The site on this bacterial HepT-like domain-containing protein posed a problem of mixed chemistry: a largely helical surface on which nonpolar side chains lay among charged and polar ones. A nanobody had to cover the former without burying the latter unpaired. All structures and outcomes here were computational predictions, untested by experiment.

Target sequence: MDNKLEAKIANEVSRIDKLLNDSGLLFEVCAAREPDFIEISAAALTLHSFYNGLENIILLIVKNIDGAVEQDSQWHKFLFEQAFKANAKRTALFRADLKEALESYLYFRHFVRHSYGSELDWDRLRPLVEKIREVWDATKADLNNFRQNN

Starting nanobody: QVQLQESGGGLVQAGGSLRLSCAASGRTSGILVSGWFRQAPGKEREFVTAINYEFGIINYADSVKGRFTISRDNAKNTAYLQMNSLKPEDTAVYYCAGITAVDDDNYNFELYWGQGTQVTVSS

Residues were numbered sequentially along each chain, without an antibody numbering scheme. The starting design served as the first lead.

The first step was Leu32Gln/Ile57Val/Asp105Gly. In the nanobody, CDR1 Leu32 touched target Leu45, CDR2 Ile57 touched target Glu119 and Leu120, and CDR3 Asp105 formed a salt bridge with target Arg15. The combination was predicted to be beneficial and became the current lead. Gln32 kept its contact, Val57 met target Phe37, Gly117 and Leu120, and the Gly105 backbone hydrogen-bonded to Arg15. Binder Asn52 also gained a hydrogen bond to target Ser41. Better seating of CDR2 may have helped, though no mutation was isolated.

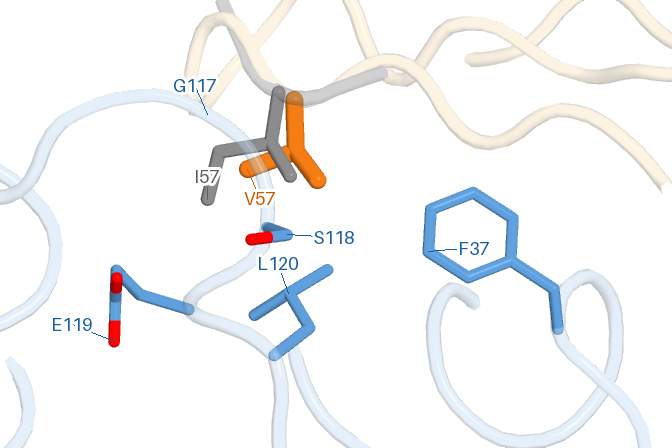
Ile57Val near target Phe37, Glu119 and Leu120, with the old side chain gray, the new one orange and target residues blue. These views use one predicted model apiece and draw its polar contacts as dashes; the text follows the consensus of the predictions, so the two can differ.

Ser29Asp/Asn106Gly changed a CDR1 serine with no steady contact and a CDR3 asparagine resting on target Lys18. The predicted effect was strongly negative. Asp29 stayed unengaged. Gly106 made a backbone hydrogen bond to target Ser49, but binder Gly105 lost its bond to target Arg15. Consecutive glycines may have left the loop too flexible.

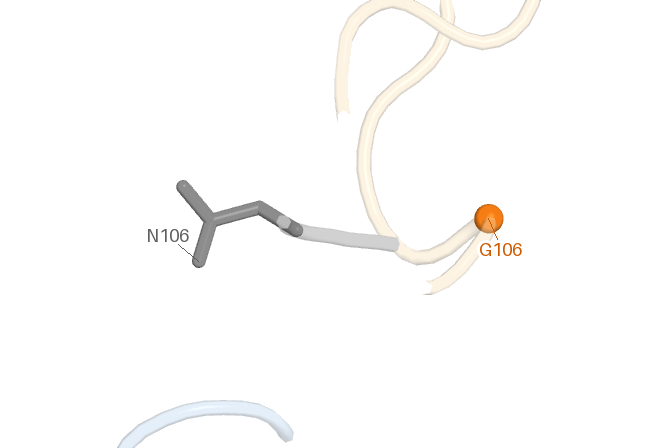
Asn106Gly, with the old binder overlaid on the new pose and no target residue near enough to draw.

Next came Val57Ser/Asn106Asp/Leu111Val. Val57 lay against target Phe37, Gly117 and Leu120, Asn106 against Lys18, and CDR3 Leu111 grazed Ile38. This step was predicted to weaken binding greatly. Val111 packed against Ile38, but Ser57 and Asp106 only brushed the target. A small hydroxyl side chain was probably a poor substitute for valine between nonpolar partners.

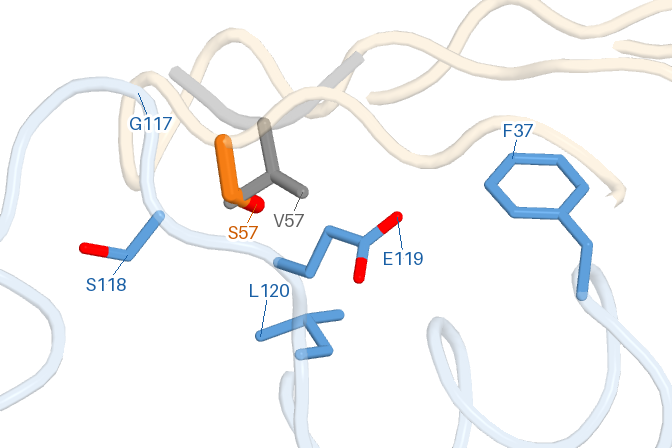
Val57Ser beside target Phe37, Gly117 and Leu120.

In Glu54Lys/Val102Leu/Asn108Ser, CDR2 Glu54 had rested on target Leu45, CDR3 Val102 had no stable partner, and Asn108 had hydrogen-bonded to target Asp22 and the Lys18 backbone. The variant was predicted to be advantageous and replaced the current lead. Lys54 still touched Leu45, Leu102 stayed free, and Ser108 retained the bond to Asp22. These contacts did not explain the gain.

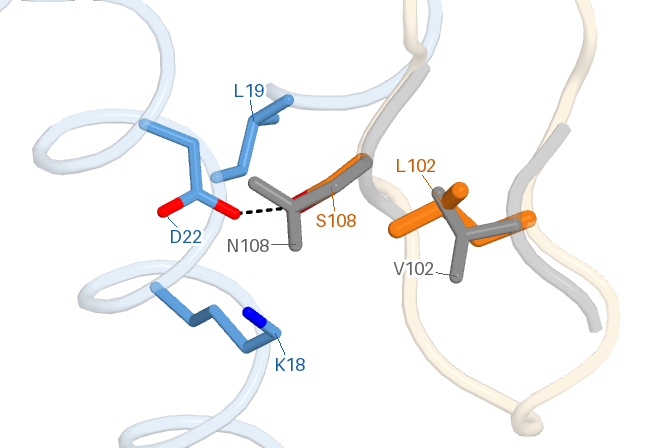
Asn108Ser and Val102Leu, with target Lys18, Leu19 and Asp22.

Phe55Ile/Asn59Lys/Ser108Gly followed. The CDR2 Phe55 ring sat among target Ala44, Leu45, His48, Val112 and Leu120, while Asn59 touched target Phe37 and Ser108 bonded to Asp22. The set was predicted to be highly damaging. Lys59 kept its contact, but Ile55 reached only Val112 and Leu120, and Gly108 lost Asp22. Isoleucine likely could not fill the ring's space, and glycine had no hydroxyl to offer.

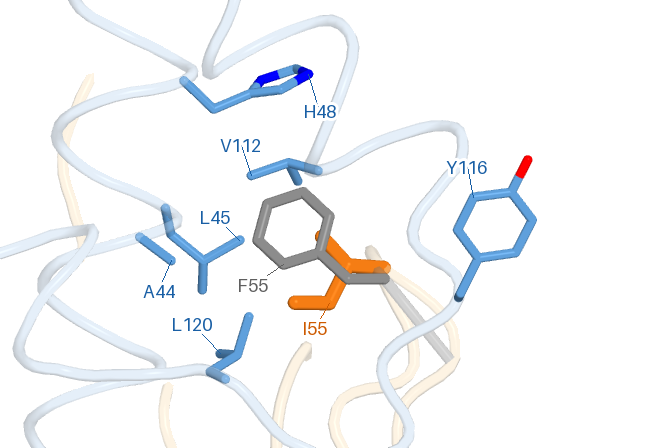
Phe55Ile among target Ala44, Leu45, His48, Val112 and Leu120.

Ala50Leu/Tyr53Arg altered CDR2, where Ala50 packed against target Phe37 and Ile38 and Tyr53 skimmed Tyr116. Binding was predicted to weaken sharply. Arg53 found no steady partner. Leu50 kept both of alanine's, but binder Asn52 lost target Phe37 and Ser41, and Val57 also left Phe37. The extra bulk may have pushed these neighbours away.

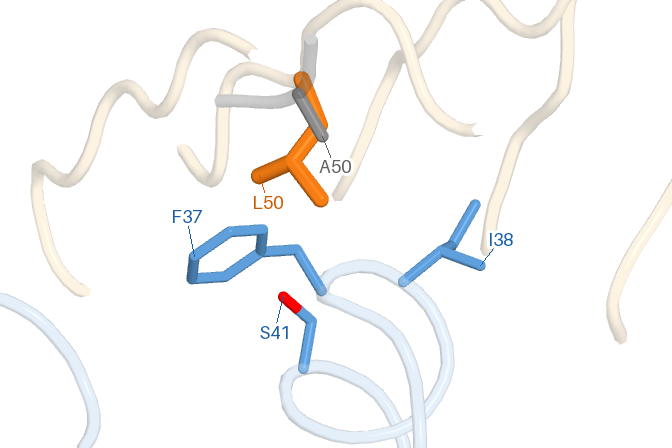
Ala50Leu against target Phe37, Ile38 and Ser41.

The next step was Gly35Ser/Gly56Ser/Asn106Arg. CDR1 Gly35 lay at the edge of target Ile38, CDR2 Gly56 grazed Tyr116 and Gly117, and Asn106 touched Lys18. It was predicted to be deleterious. Ser35 remained peripheral and Ser56 formed a backbone hydrogen bond with Gly117, while Arg106 only brushed target Arg15. Placing a positive charge near Arg15 and Lys18 may have contributed.

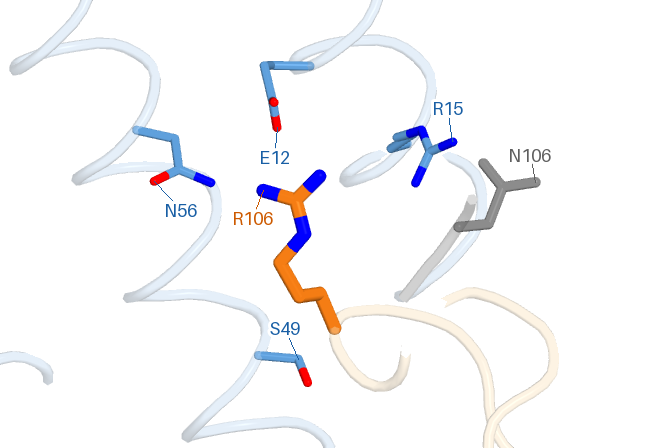
Asn106Arg near target Glu12, Arg15, Ser49 and Asn56, with the old binder overlaid on the new pose.

Val57Ile/Gly105Asp restored starting residues where valine contacted target Phe37 and the glycine backbone bonded to Arg15. The reversion was predicted to be neutral and was not kept. Ile57 touched target Phe37, Ser118 and Leu120, and Asp105 regained its salt bridge. Either branched residue apparently suited position 57, and the ion pair brought no evident advantage.

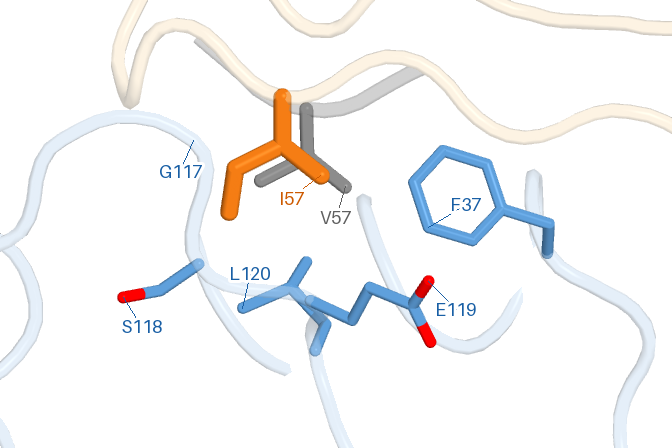
Val57Ile beside target Phe37, Ser118 and Leu120.

Val33Ile/Gly56Ser/Val57Ala involved CDR1 Val33, on target Ser41, together with Gly56 near Tyr116 and Gly117, and Val57 on target Phe37. A large negative effect was predicted. Ile33 extended to target Ile38 and Leu45, and Ser56 stayed marginal, but Ala57 traded Phe37 for Leu120. As with serine, shortening position 57 may have left the target's ring poorly covered.

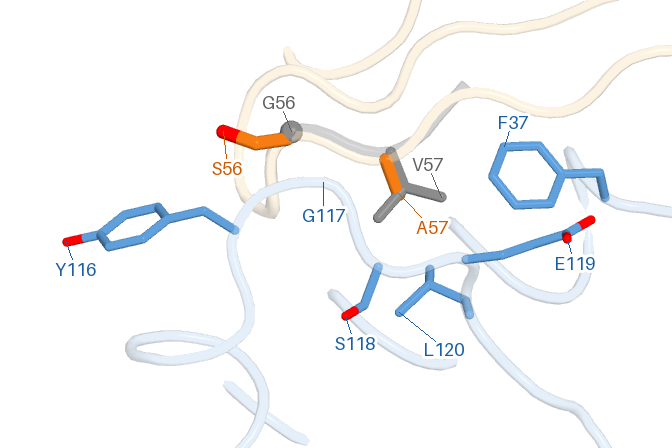
Val57Ala and Gly56Ser, with target Phe37, Tyr116, Gly117 and Leu120.

Gly35Ala/Gly105Ala added methyl groups to the glycine bordering target Ile38 and the one bonded to Arg15. Both together were predicted to be tolerated, without gain, so the current lead stood. Each alanine touched its partner only lightly, and binder Asn106 gained a backbone bond to target Ser49. There seemed to be room for a methyl at both sites.

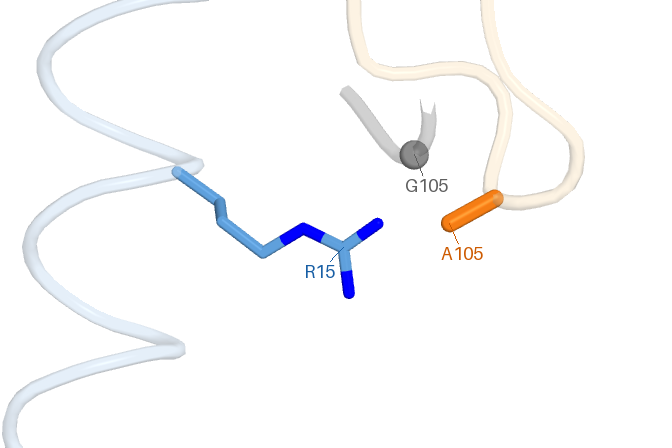
Gly105Ala near target Arg15, with the old binder overlaid on the new pose.

Tyr107Leu/Ser108Ile/Phe109Val changed a stretch of CDR3. Tyr107 hydrogen-bonded to target Glu12 and Asn56 and lay against Arg15, Ile16, Leu19, Ser49 and Gly53. Ser108 bonded to Asp22, and Phe109 touched Leu45. The step was predicted to be severely deleterious. Leu107 and Val109 preserved the packing partners, but the hydrogen bonds vanished and Ile108 disengaged. Nonpolar contact alone was seemingly insufficient here.

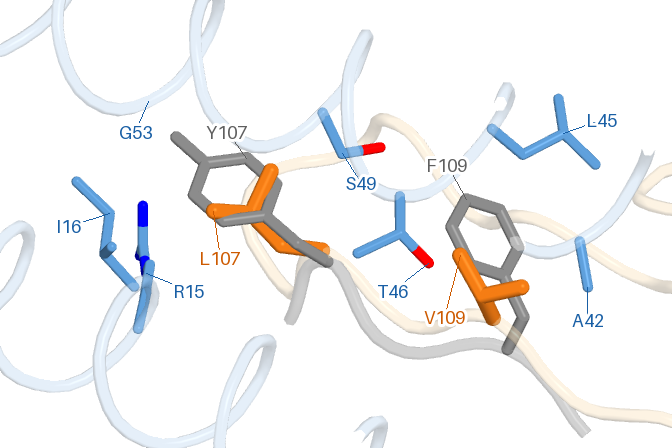
Tyr107Leu and Phe109Val, with target Arg15, Ile16, Leu45, Ser49 and Gly53.

Gly35Ser/Gly105Leu/Tyr107Glu replaced the glycines next to target Ile38 and Arg15, and the tyrosine spanning Glu12, Ile16 and Gly53. This was predicted to weaken binding substantially. Ser35 still grazed Ile38 and Leu105 packed against Arg15, but Glu107 merely brushed target Leu19. A carboxylate was probably ill suited to a partly nonpolar groove beside acidic Glu12.

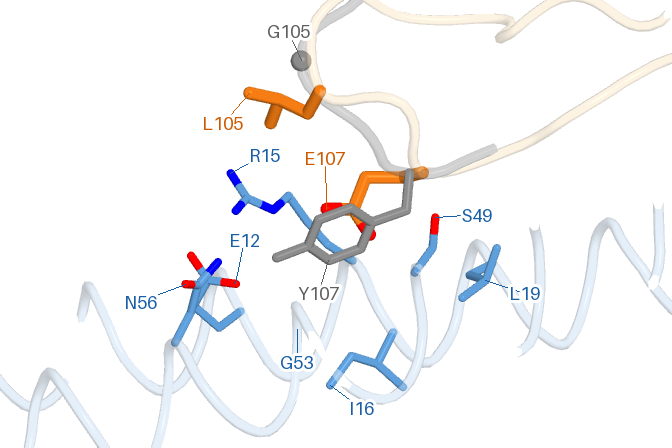
Tyr107Glu and Gly105Leu, with target Glu12, Arg15, Ile16, Leu19 and Gly53.

Thr100Val/Asp104Ser concerned CDR3 residues with little direct involvement: Thr100 had no steady contact, and Asp104 grazed target Lys18. The predicted effect was positive, and this became the current lead. Neither new residue engaged the target steadily. Elsewhere, binder Asp103 formed a salt bridge with target Arg15, Phe47 reached Ile38 and Val57 reached Leu120, although Tyr107 lost its bond to Asn56. The benefit may have come indirectly, through loop shape.

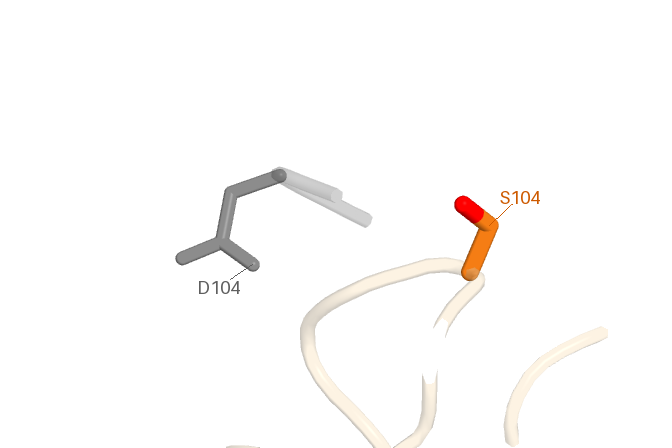
Asp104Ser, with the old binder overlaid on the new pose and no target residue within drawing range.

In Lys54His/Tyr107Gln/Phe109Leu, Lys54 had touched target Leu45, Tyr107 had engaged Glu12, Arg15, Ile16 and Gly53, and Phe109 had bridged Leu19 and Leu45. The mutations were predicted to be very damaging. His54 kept Leu45, Leu109 exchanged Leu19 for target Ala42, and Gln107 retained only Arg15. With the earlier replacements, this suggested that position 107 needed both ring and hydroxyl.

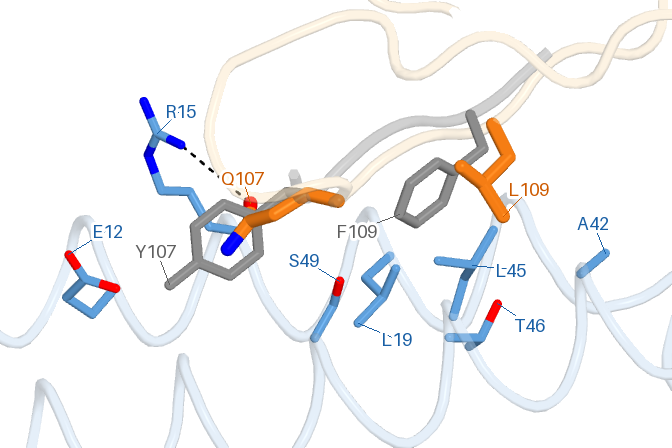
Tyr107Gln and Phe109Leu, with target Glu12, Arg15, Leu19, Ala42 and Leu45.

Val57Leu/Gly105Ser changed the valine between target Phe37 and Leu120 and a glycine that now only skimmed Arg15. It was predicted to weaken binding. Ser105 hydrogen-bonded to Arg15, but Leu57 left Phe37 for target Ser118, and binder Phe55 lost Leu120. Since isoleucine had been tolerated, branching close to the backbone may have mattered more than size.

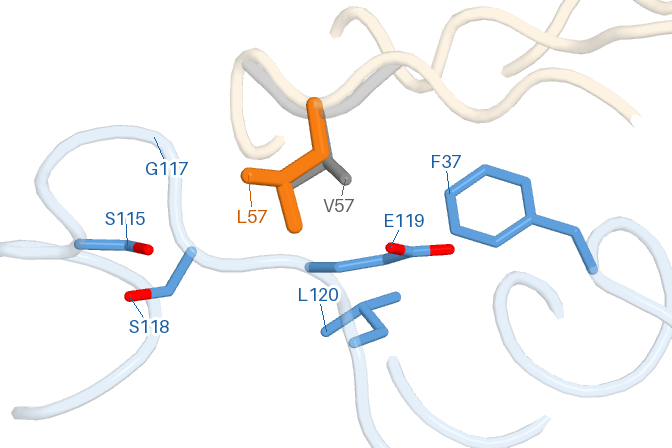
Val57Leu near target Phe37, Ser118 and Leu120.

The best design was therefore the lead obtained with Thr100Val/Asp104Ser, carrying Leu32Gln/Glu54Lys/Ile57Val/Thr100Val/Val102Leu/Asp104Ser/Asp105Gly/Asn108Ser. It was predicted to bind far better than the start, with a confidently modelled interface.

Final nanobody: QVQLQESGGGLVQAGGSLRLSCAASGRTSGIQVSGWFRQAPGKEREFVTAINYKFGVINYADSVKGRFTISRDNAKNTAYLQMNSLKPEDTAVYYCAGIVALDSGNYSFELYWGQGTQVTVSS

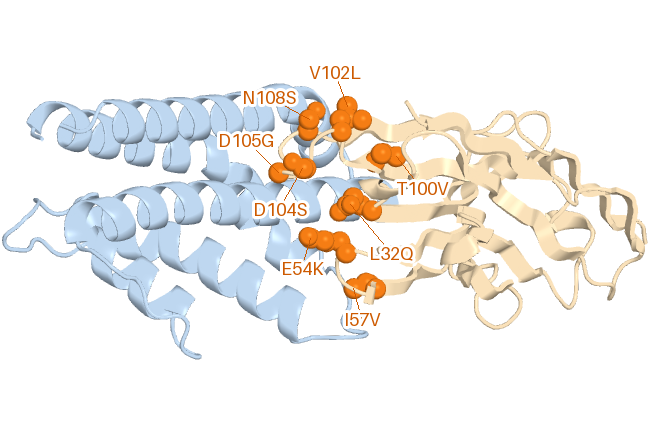
The final complex, with the target pale blue, the binder pale orange and side chains that differ from the start as orange spheres.

Because mutations always came in groups, the preferences at single positions remained inferences. The predictions favored aromatic anchors: binder Phe55 among target Ala44, Leu45, His48, Val112 and Leu120, and binder Tyr107 along Arg15, Ile16 and Gly53, hydrogen-bonded to Glu12. Binder Phe109 covered target Leu19 and Leu45. Around target Phe37 and Ile38, they favored keeping the nanobody's framework Phe37 and Phe47, its Ile99, a small Ala50 and valine or isoleucine at 57, with Asn52 bonded to target Ser41. In CDR3 they favored asparagine at 106 and a small polar residue at 108, while 105 accepted glycine, alanine or aspartate. They disfavored removing the aromatic rings, enlarging 50, shrinking 57 or making it leucine, and placing a charge at 106 or 107.